The target is an acylphosphatase from Gammaproteobacteria.

Target sequence: MQKKAINCIVSGRVQGVGFRMSTSQQCKLLGLKGWVRNLDNGNVEVYVCGDQNLLIQIHKWLLHGPSLAKVINVECVNTDYQEYEDFSIR

Starting minibinder sequence: MPSRFEGLSPKEIRDEYDEAFEMVYTAIEEIESKEERDFVDKVLLIILKRLKRALERQARNYEDNGDFDPEVFETIYDRIESVVRAYRRRRR

All structures and binding outcomes described here are predicted by computation, and none has been measured experimentally.

## Variant 1: position 14

The substitution p.Arg14Leu, in the binder's first helix, scores far below the starting design, which remains the template. Leucine lies against target Gln15 and Gly16 just as arginine does. The side chain loses length and charge, but the contacts do not explain the drop.

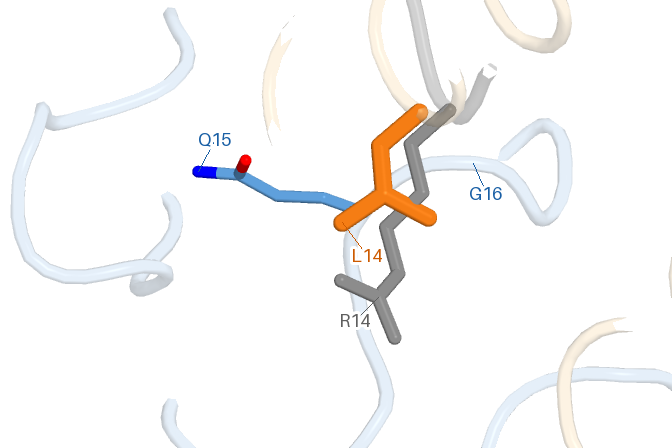
Close-up of p.Arg14Leu beside target Gln15 and Gly16, with the old side chain gray, the new one orange and target residues blue. Here and below, any dashes link polar atoms that lie close in one sampled model; the text counts only contacts that most of the models share.

## Variant 2: position 21

With p.Phe21Ser, also in the first helix, the design scores far below the template. Binder Phe21 covers target Val17 and Gly18, whereas the serine variant cannot be placed reliably on the target. Glycine leaves the backbone accessible to a broad ring, and a small polar side chain probably cannot supply that cover.

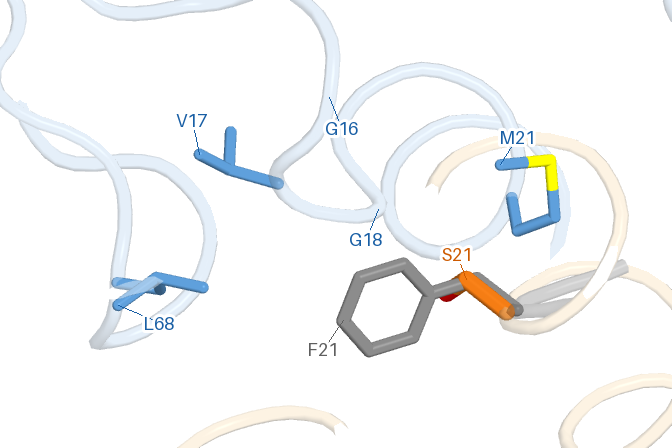
The p.Phe21Ser variant laid onto the template's pose, near target Gly16, Val17, Gly18, Met21 and Leu68.

## Variant 3: positions 17, 29 and 56

Together, p.Tyr17Arg, p.Glu29Tyr and p.Glu56Asp score far below the template. Binder position 17 exchanges ring packing against target Gly16 for a hydrogen bond to its backbone. Binder Tyr29 touches target Lys28 but gives up glutamate's salt bridge to it. Binder Asp56, in the second helix, meets target Leu68 more fully, and binder Phe21 gains target Gly16. The losses may outweigh these gains, but no single substitution can be blamed.

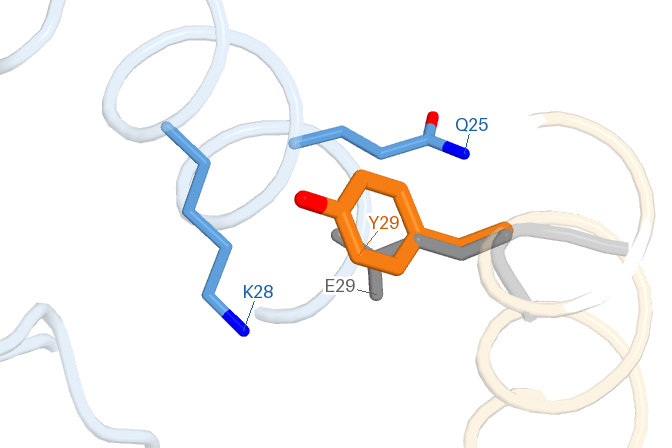
Close-up of p.Glu29Tyr with target Gln25 and Lys28.

## Variant 4: positions 56 and 60

The second-helix pair p.Glu56Leu and p.Arg60Val scores below the template. Binder Leu56 reaches target Val17 and Leu68, while binder Val60 keeps the Leu68 contact and adds target Arg13. However, binder Asp18 loses its packing against target Gly16 and its hydrogen bond to the Gly18 backbone. The added hydrophobic contact may come at the cost of a good fit on this loop.

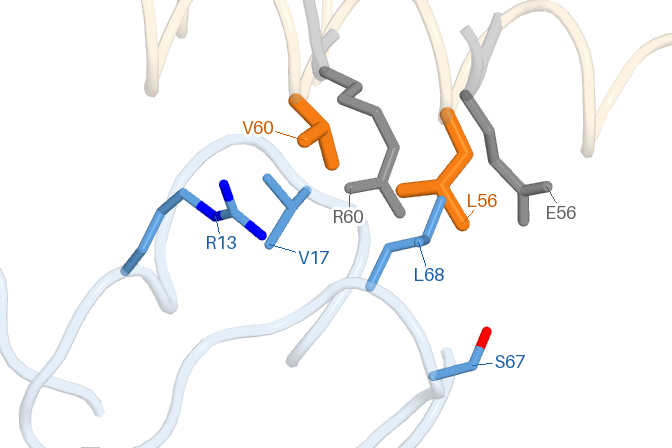
Close-up of p.Glu56Leu and p.Arg60Val with target Arg13, Val17, Ser67 and Leu68.

## Variant 5: position 59

Introducing p.Ala59Gln gives a design that scores far below the template. Binder Ala59, in the second helix, only grazes target Gly16 and Leu68, and with glutamine no dependable binding arrangement emerges. A plausible reading is that this position has little room for a longer polar side chain.

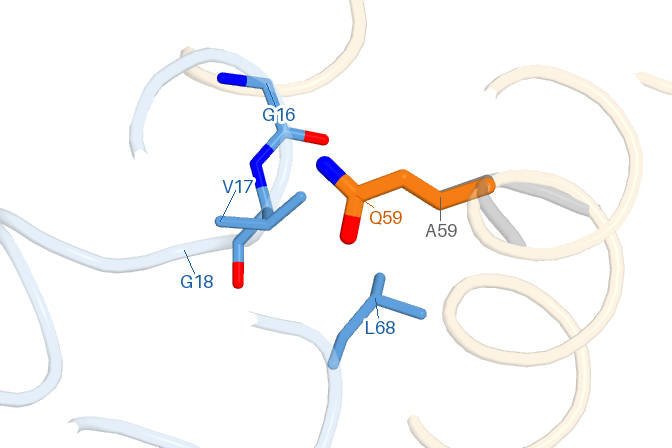
The p.Ala59Gln variant laid onto the template's pose, near target Gly16, Val17, Gly18 and Leu68.

## Variant 6: positions 22 and 60

A variant carrying p.Glu22Asp and p.Arg60Ile scores below the template. The shorter acid at binder position 22 forms a salt bridge with target Arg20 but no longer rests against target Met21. Binder Ile60 retains the contact with target Leu68. Lost packing on the methionine could matter, although the two substitutions are not separated.

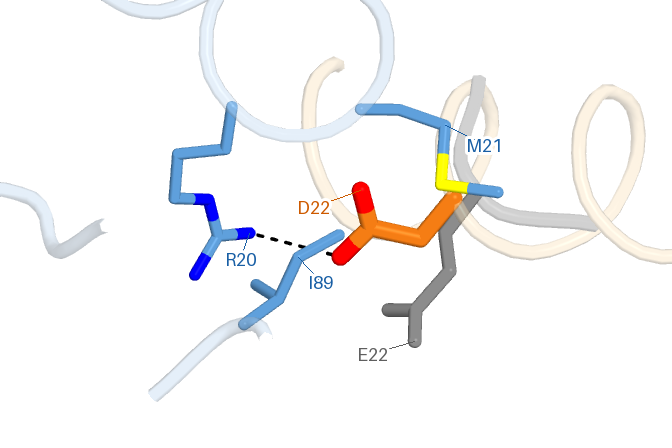
Close-up of p.Glu22Asp with target Arg20, Met21 and Ile89.

## Variant 7: positions 14, 25 and 29

The combination of p.Arg14Leu, p.Tyr25Leu and p.Glu29Phe scores far above the template, and all three are carried forward. Binder Leu25 stays against target Met21, trading tyrosine's hydrogen bond with target Ser22 for a backbone hydrogen bond with target Gln25. Binder Phe29 abandons the salt bridge to target Lys28 and lies on target Gln25 and Leu29, whose aliphatic portions suit a nonpolar ring.

Elsewhere, binder Phe21 gains target Gly16 and Leu68, and binder Glu22 pairs with target Arg20, suggesting that the whole helix settles better. Binder Leu14 still touches target Gln15 and Gly16. Since it is strongly unfavorable alone, the benefit presumably depends on one or both accompanying substitutions.

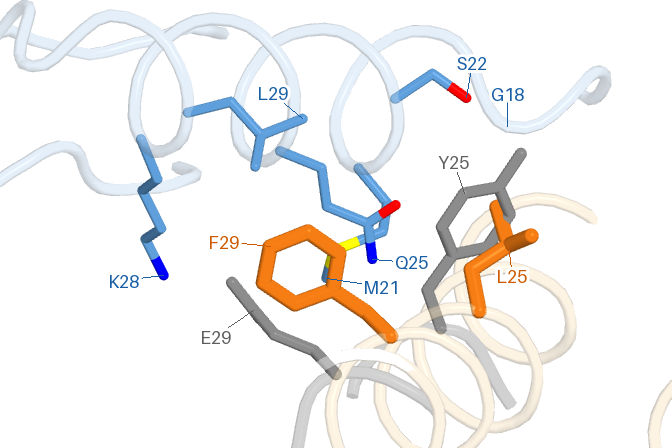
Close-up of p.Tyr25Leu and p.Glu29Phe with target Gly18, Met21, Ser22, Gln25, Lys28 and Leu29.

## Variant 8: positions 11 and 22

Pairing p.Lys11Gln with p.Glu22Asn scores far below the new template. Binder Gln11, in the first helix, makes a hydrogen bond to target Gln15, which lysine only brushes. Binder Asn22 keeps target Met21 but loses the Ile89 contact and the Arg20 salt bridge. Binder Asp18 now pairs with that arginine, apparently without making up the loss. Glutamate's reach and charge may both count, though position 11 could contribute too.

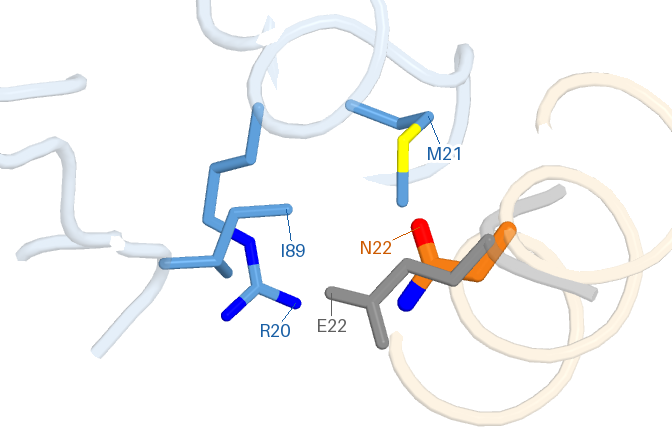
Close-up of p.Glu22Asn with target Arg20, Met21 and Ile89.

## Variant 9: position 26

On its own, p.Thr26Ser scores above the template and is kept. Threonine at this first-helix position makes only marginal contact with target Met21 and Gln25, whereas serine sits against Met21. Removing a methyl group from the branched side chain may allow a closer fit.

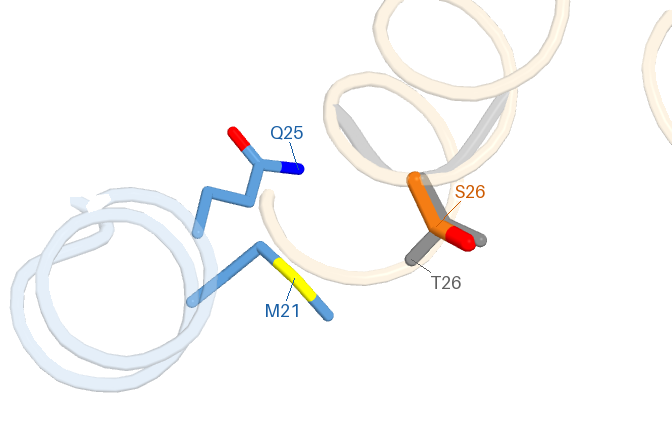
Close-up of p.Thr26Ser with target Met21 and Gln25.

## Variant 10: positions 18, 22 and 29

With p.Asp18Ser, p.Glu22Val and p.Phe29Glu, the design scores far below the template, and its placement on the target becomes uncertain. In the template, binder Asp18 hydrogen-bonds to the backbone of target Gly16, Val17 and Gly18, and also to target Asn38. A carboxylate suits a loop lined with backbone NH groups, and serine is unlikely to replace it. Binder Glu22's salt bridge and Phe29's nonpolar ring are removed too, so the cause cannot be isolated.

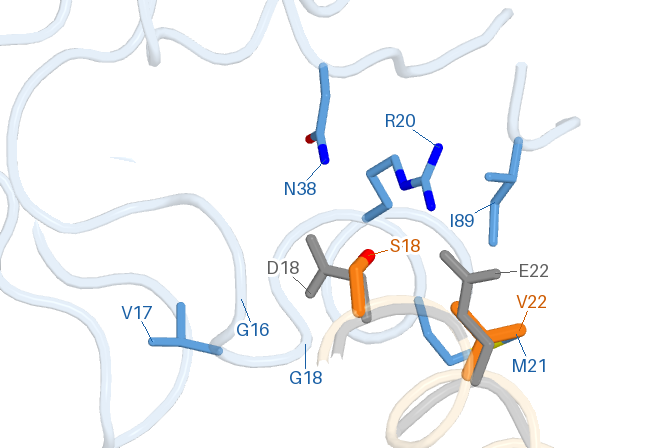
The variant with p.Asp18Ser and p.Glu22Val laid onto the template's pose, near target Gly16, Val17, Gly18, Arg20, Met21, Asn38 and Ile89.

## Variant 11: positions 17 and 21

The double substitution p.Tyr17Thr and p.Phe21His scores far below the template. Binder Thr17 still touches target Gly16. Binder His21 keeps target Val17 and Gly18 but loses Gly16 and Leu68, and binder Arg60 also parts from Leu68. Two smaller side chains probably cover this surface less well than the original rings.

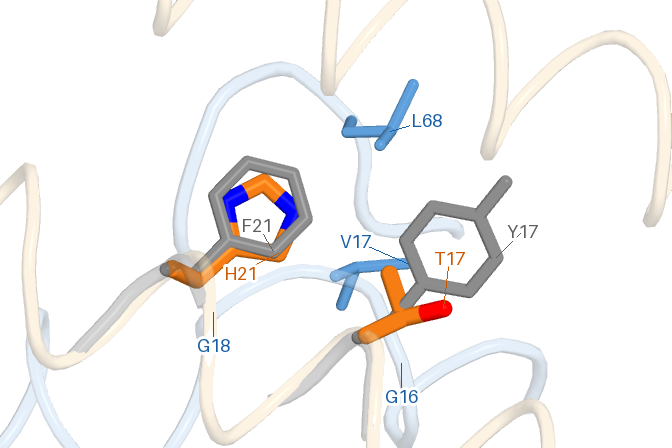
Close-up of p.Tyr17Thr and p.Phe21His with target Gly16, Val17, Gly18 and Leu68.

## Variant 12: positions 33 and 63

Combining p.Ser33Met with p.Glu63His scores above the template, and both are retained. Serine at binder position 33 has no consistent partner, but methionine reaches target Leu29, extending the first helix's hydrophobic contact. In the second helix, binder His63 keeps glutamate's contact with target Arg13, adds target Val17, and hydrogen-bonds to the backbone of target Gln15 and Gly16. Either substitution, or both, could account for the gain.

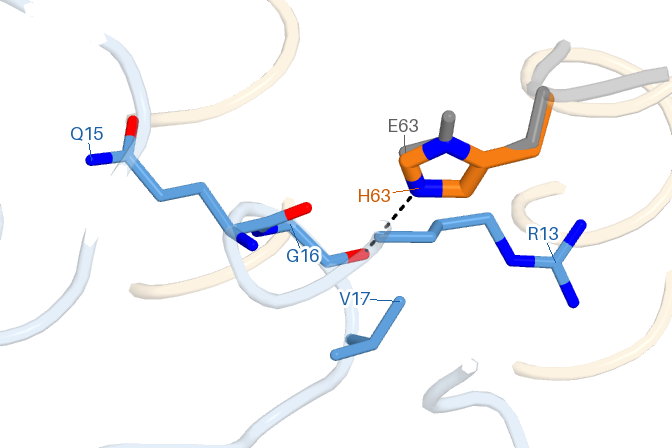
Close-up of p.Glu63His with target Arg13, Gln15, Gly16 and Val17.

## Variant 13: position 60

The p.Arg60Gly variant scores about level with the template, which is left unchanged. Binder Arg60 leans on target Leu68, while glycine scarcely reaches that residue or target Arg13. The arginine therefore seems dispensable here, which cautions against blaming its removal for the results of variants 4 and 6.

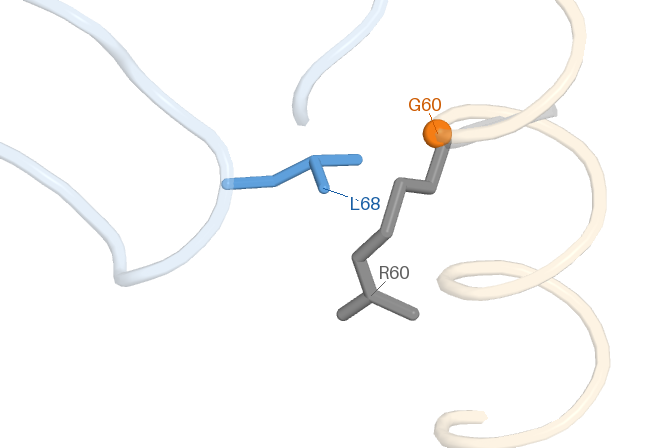
Close-up of p.Arg60Gly with target Leu68.

## Variant 14: positions 14, 15 and 22

Taken together, p.Leu14Lys, p.Asp15Glu and p.Glu22Arg score far below the template. The variant has no convincing modelled position on the target, so its contacts cannot be read. In the template, binder Leu14 meets target Gln15 and Gly16, and binder Asp15 just skims target Asn38. Reversing the charge of binder Glu22 could turn its attraction to target Arg20 into repulsion, a likely but unisolated cause.

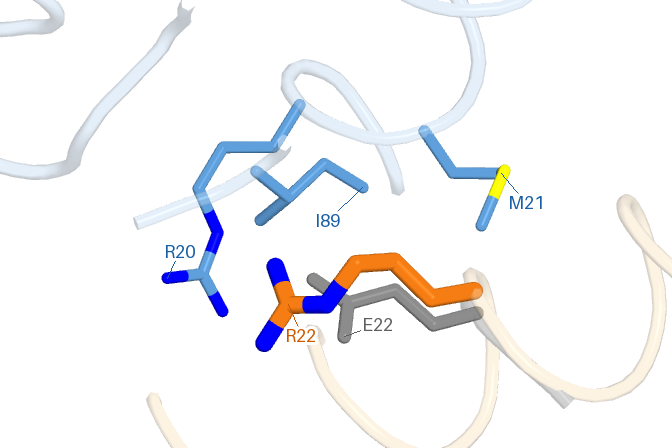
The variant with p.Glu22Arg laid onto the template's pose, near target Arg20, Met21 and Ile89.

## Variant 15: positions 14 and 25

Making p.Leu14Met alongside p.Leu25Phe yields a design that scores below the template. Binder Met14 holds target Gln15 but loses Gly16. Binder Phe25 preserves leucine's contacts and adds target Gly18. Meanwhile, binder His63 gains packing against target Gly16 but loses its hydrogen bond to the Gln15 backbone. The longer side chains may disturb the fit around this loop.

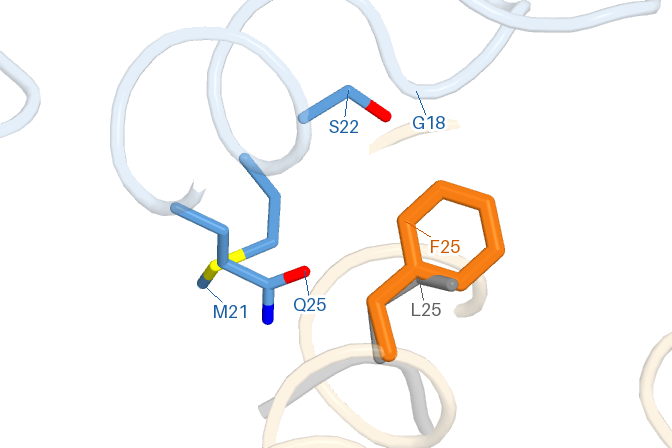
Close-up of p.Leu25Phe with target Gly18, Met21, Ser22 and Gln25.

## Variant 16: position 63

With p.His63Phe, the design scores much the same as the template, so histidine stays. Phenylalanine maintains the contacts with target Arg13 and Val17 but cannot make histidine's hydrogen bonds, and binder Asp64 loses its salt bridge to target Arg13. Ring packing may be what matters here, or the more hydrophobic ring may offset the lost polar contacts.

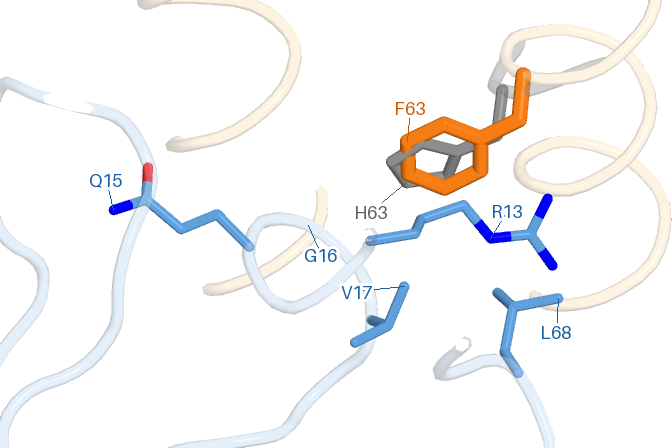
Close-up of p.His63Phe with target Arg13, Gln15, Gly16, Val17 and Leu68.

## The resulting design

The best design overall is variant 12, which scores far above the start and has a confidently predicted interface. It carries p.Arg14Leu, p.Tyr25Leu, p.Thr26Ser, p.Glu29Phe, p.Ser33Met and p.Glu63His.

Final sequence: MPSRFEGLSPKEILDEYDEAFEMVLSAIFEIEMKEERDFVDKVLLIILKRLKRALERQARNYHDNGDFDPEVFETIYDRIESVVRAYRRRRR

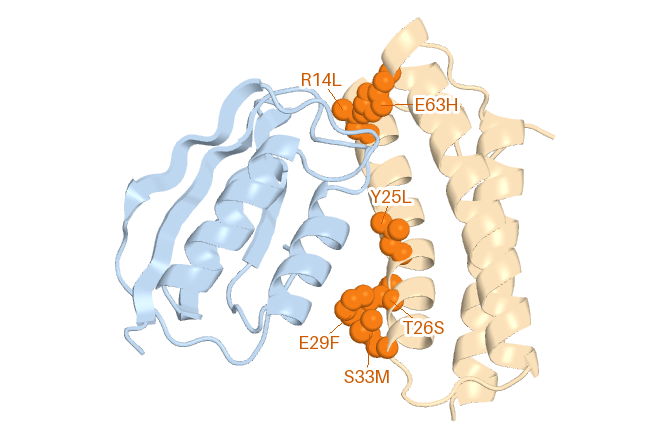
The whole final complex, with the target pale blue, the binder pale orange and side chains that differ from the start as orange spheres.

The predictions favor a binder whose first helix carries most of the interface. At the target's Gln15 to Gly18 loop, they favor binder Asp18 for backbone hydrogen bonds, with large aromatic rings at binder positions 17 and 21. Binder Glu22 offers both the charge for target Arg20 and the reach for target Met21 and Ile89. Along the target helix bearing Met21, Gln25 and Leu29, the preferred binder residues are Leu25, a small Ser26, and hydrophobic Phe29 and Met33. Binder Leu14 is supported only in combination with Leu25 and Phe29.

On the binder's second helix, the predictions accept either histidine or phenylalanine at position 63, against target Arg13 and Val17, and even glycine at position 60. They argue against enlarging binder Ala59 to glutamine or shrinking Phe21 and, from combined substitutions only, against replacing Tyr17, Asp18 or Glu22. Added contacts are not predicted to help reliably when the fit around the target's glycine-rich loop suffers.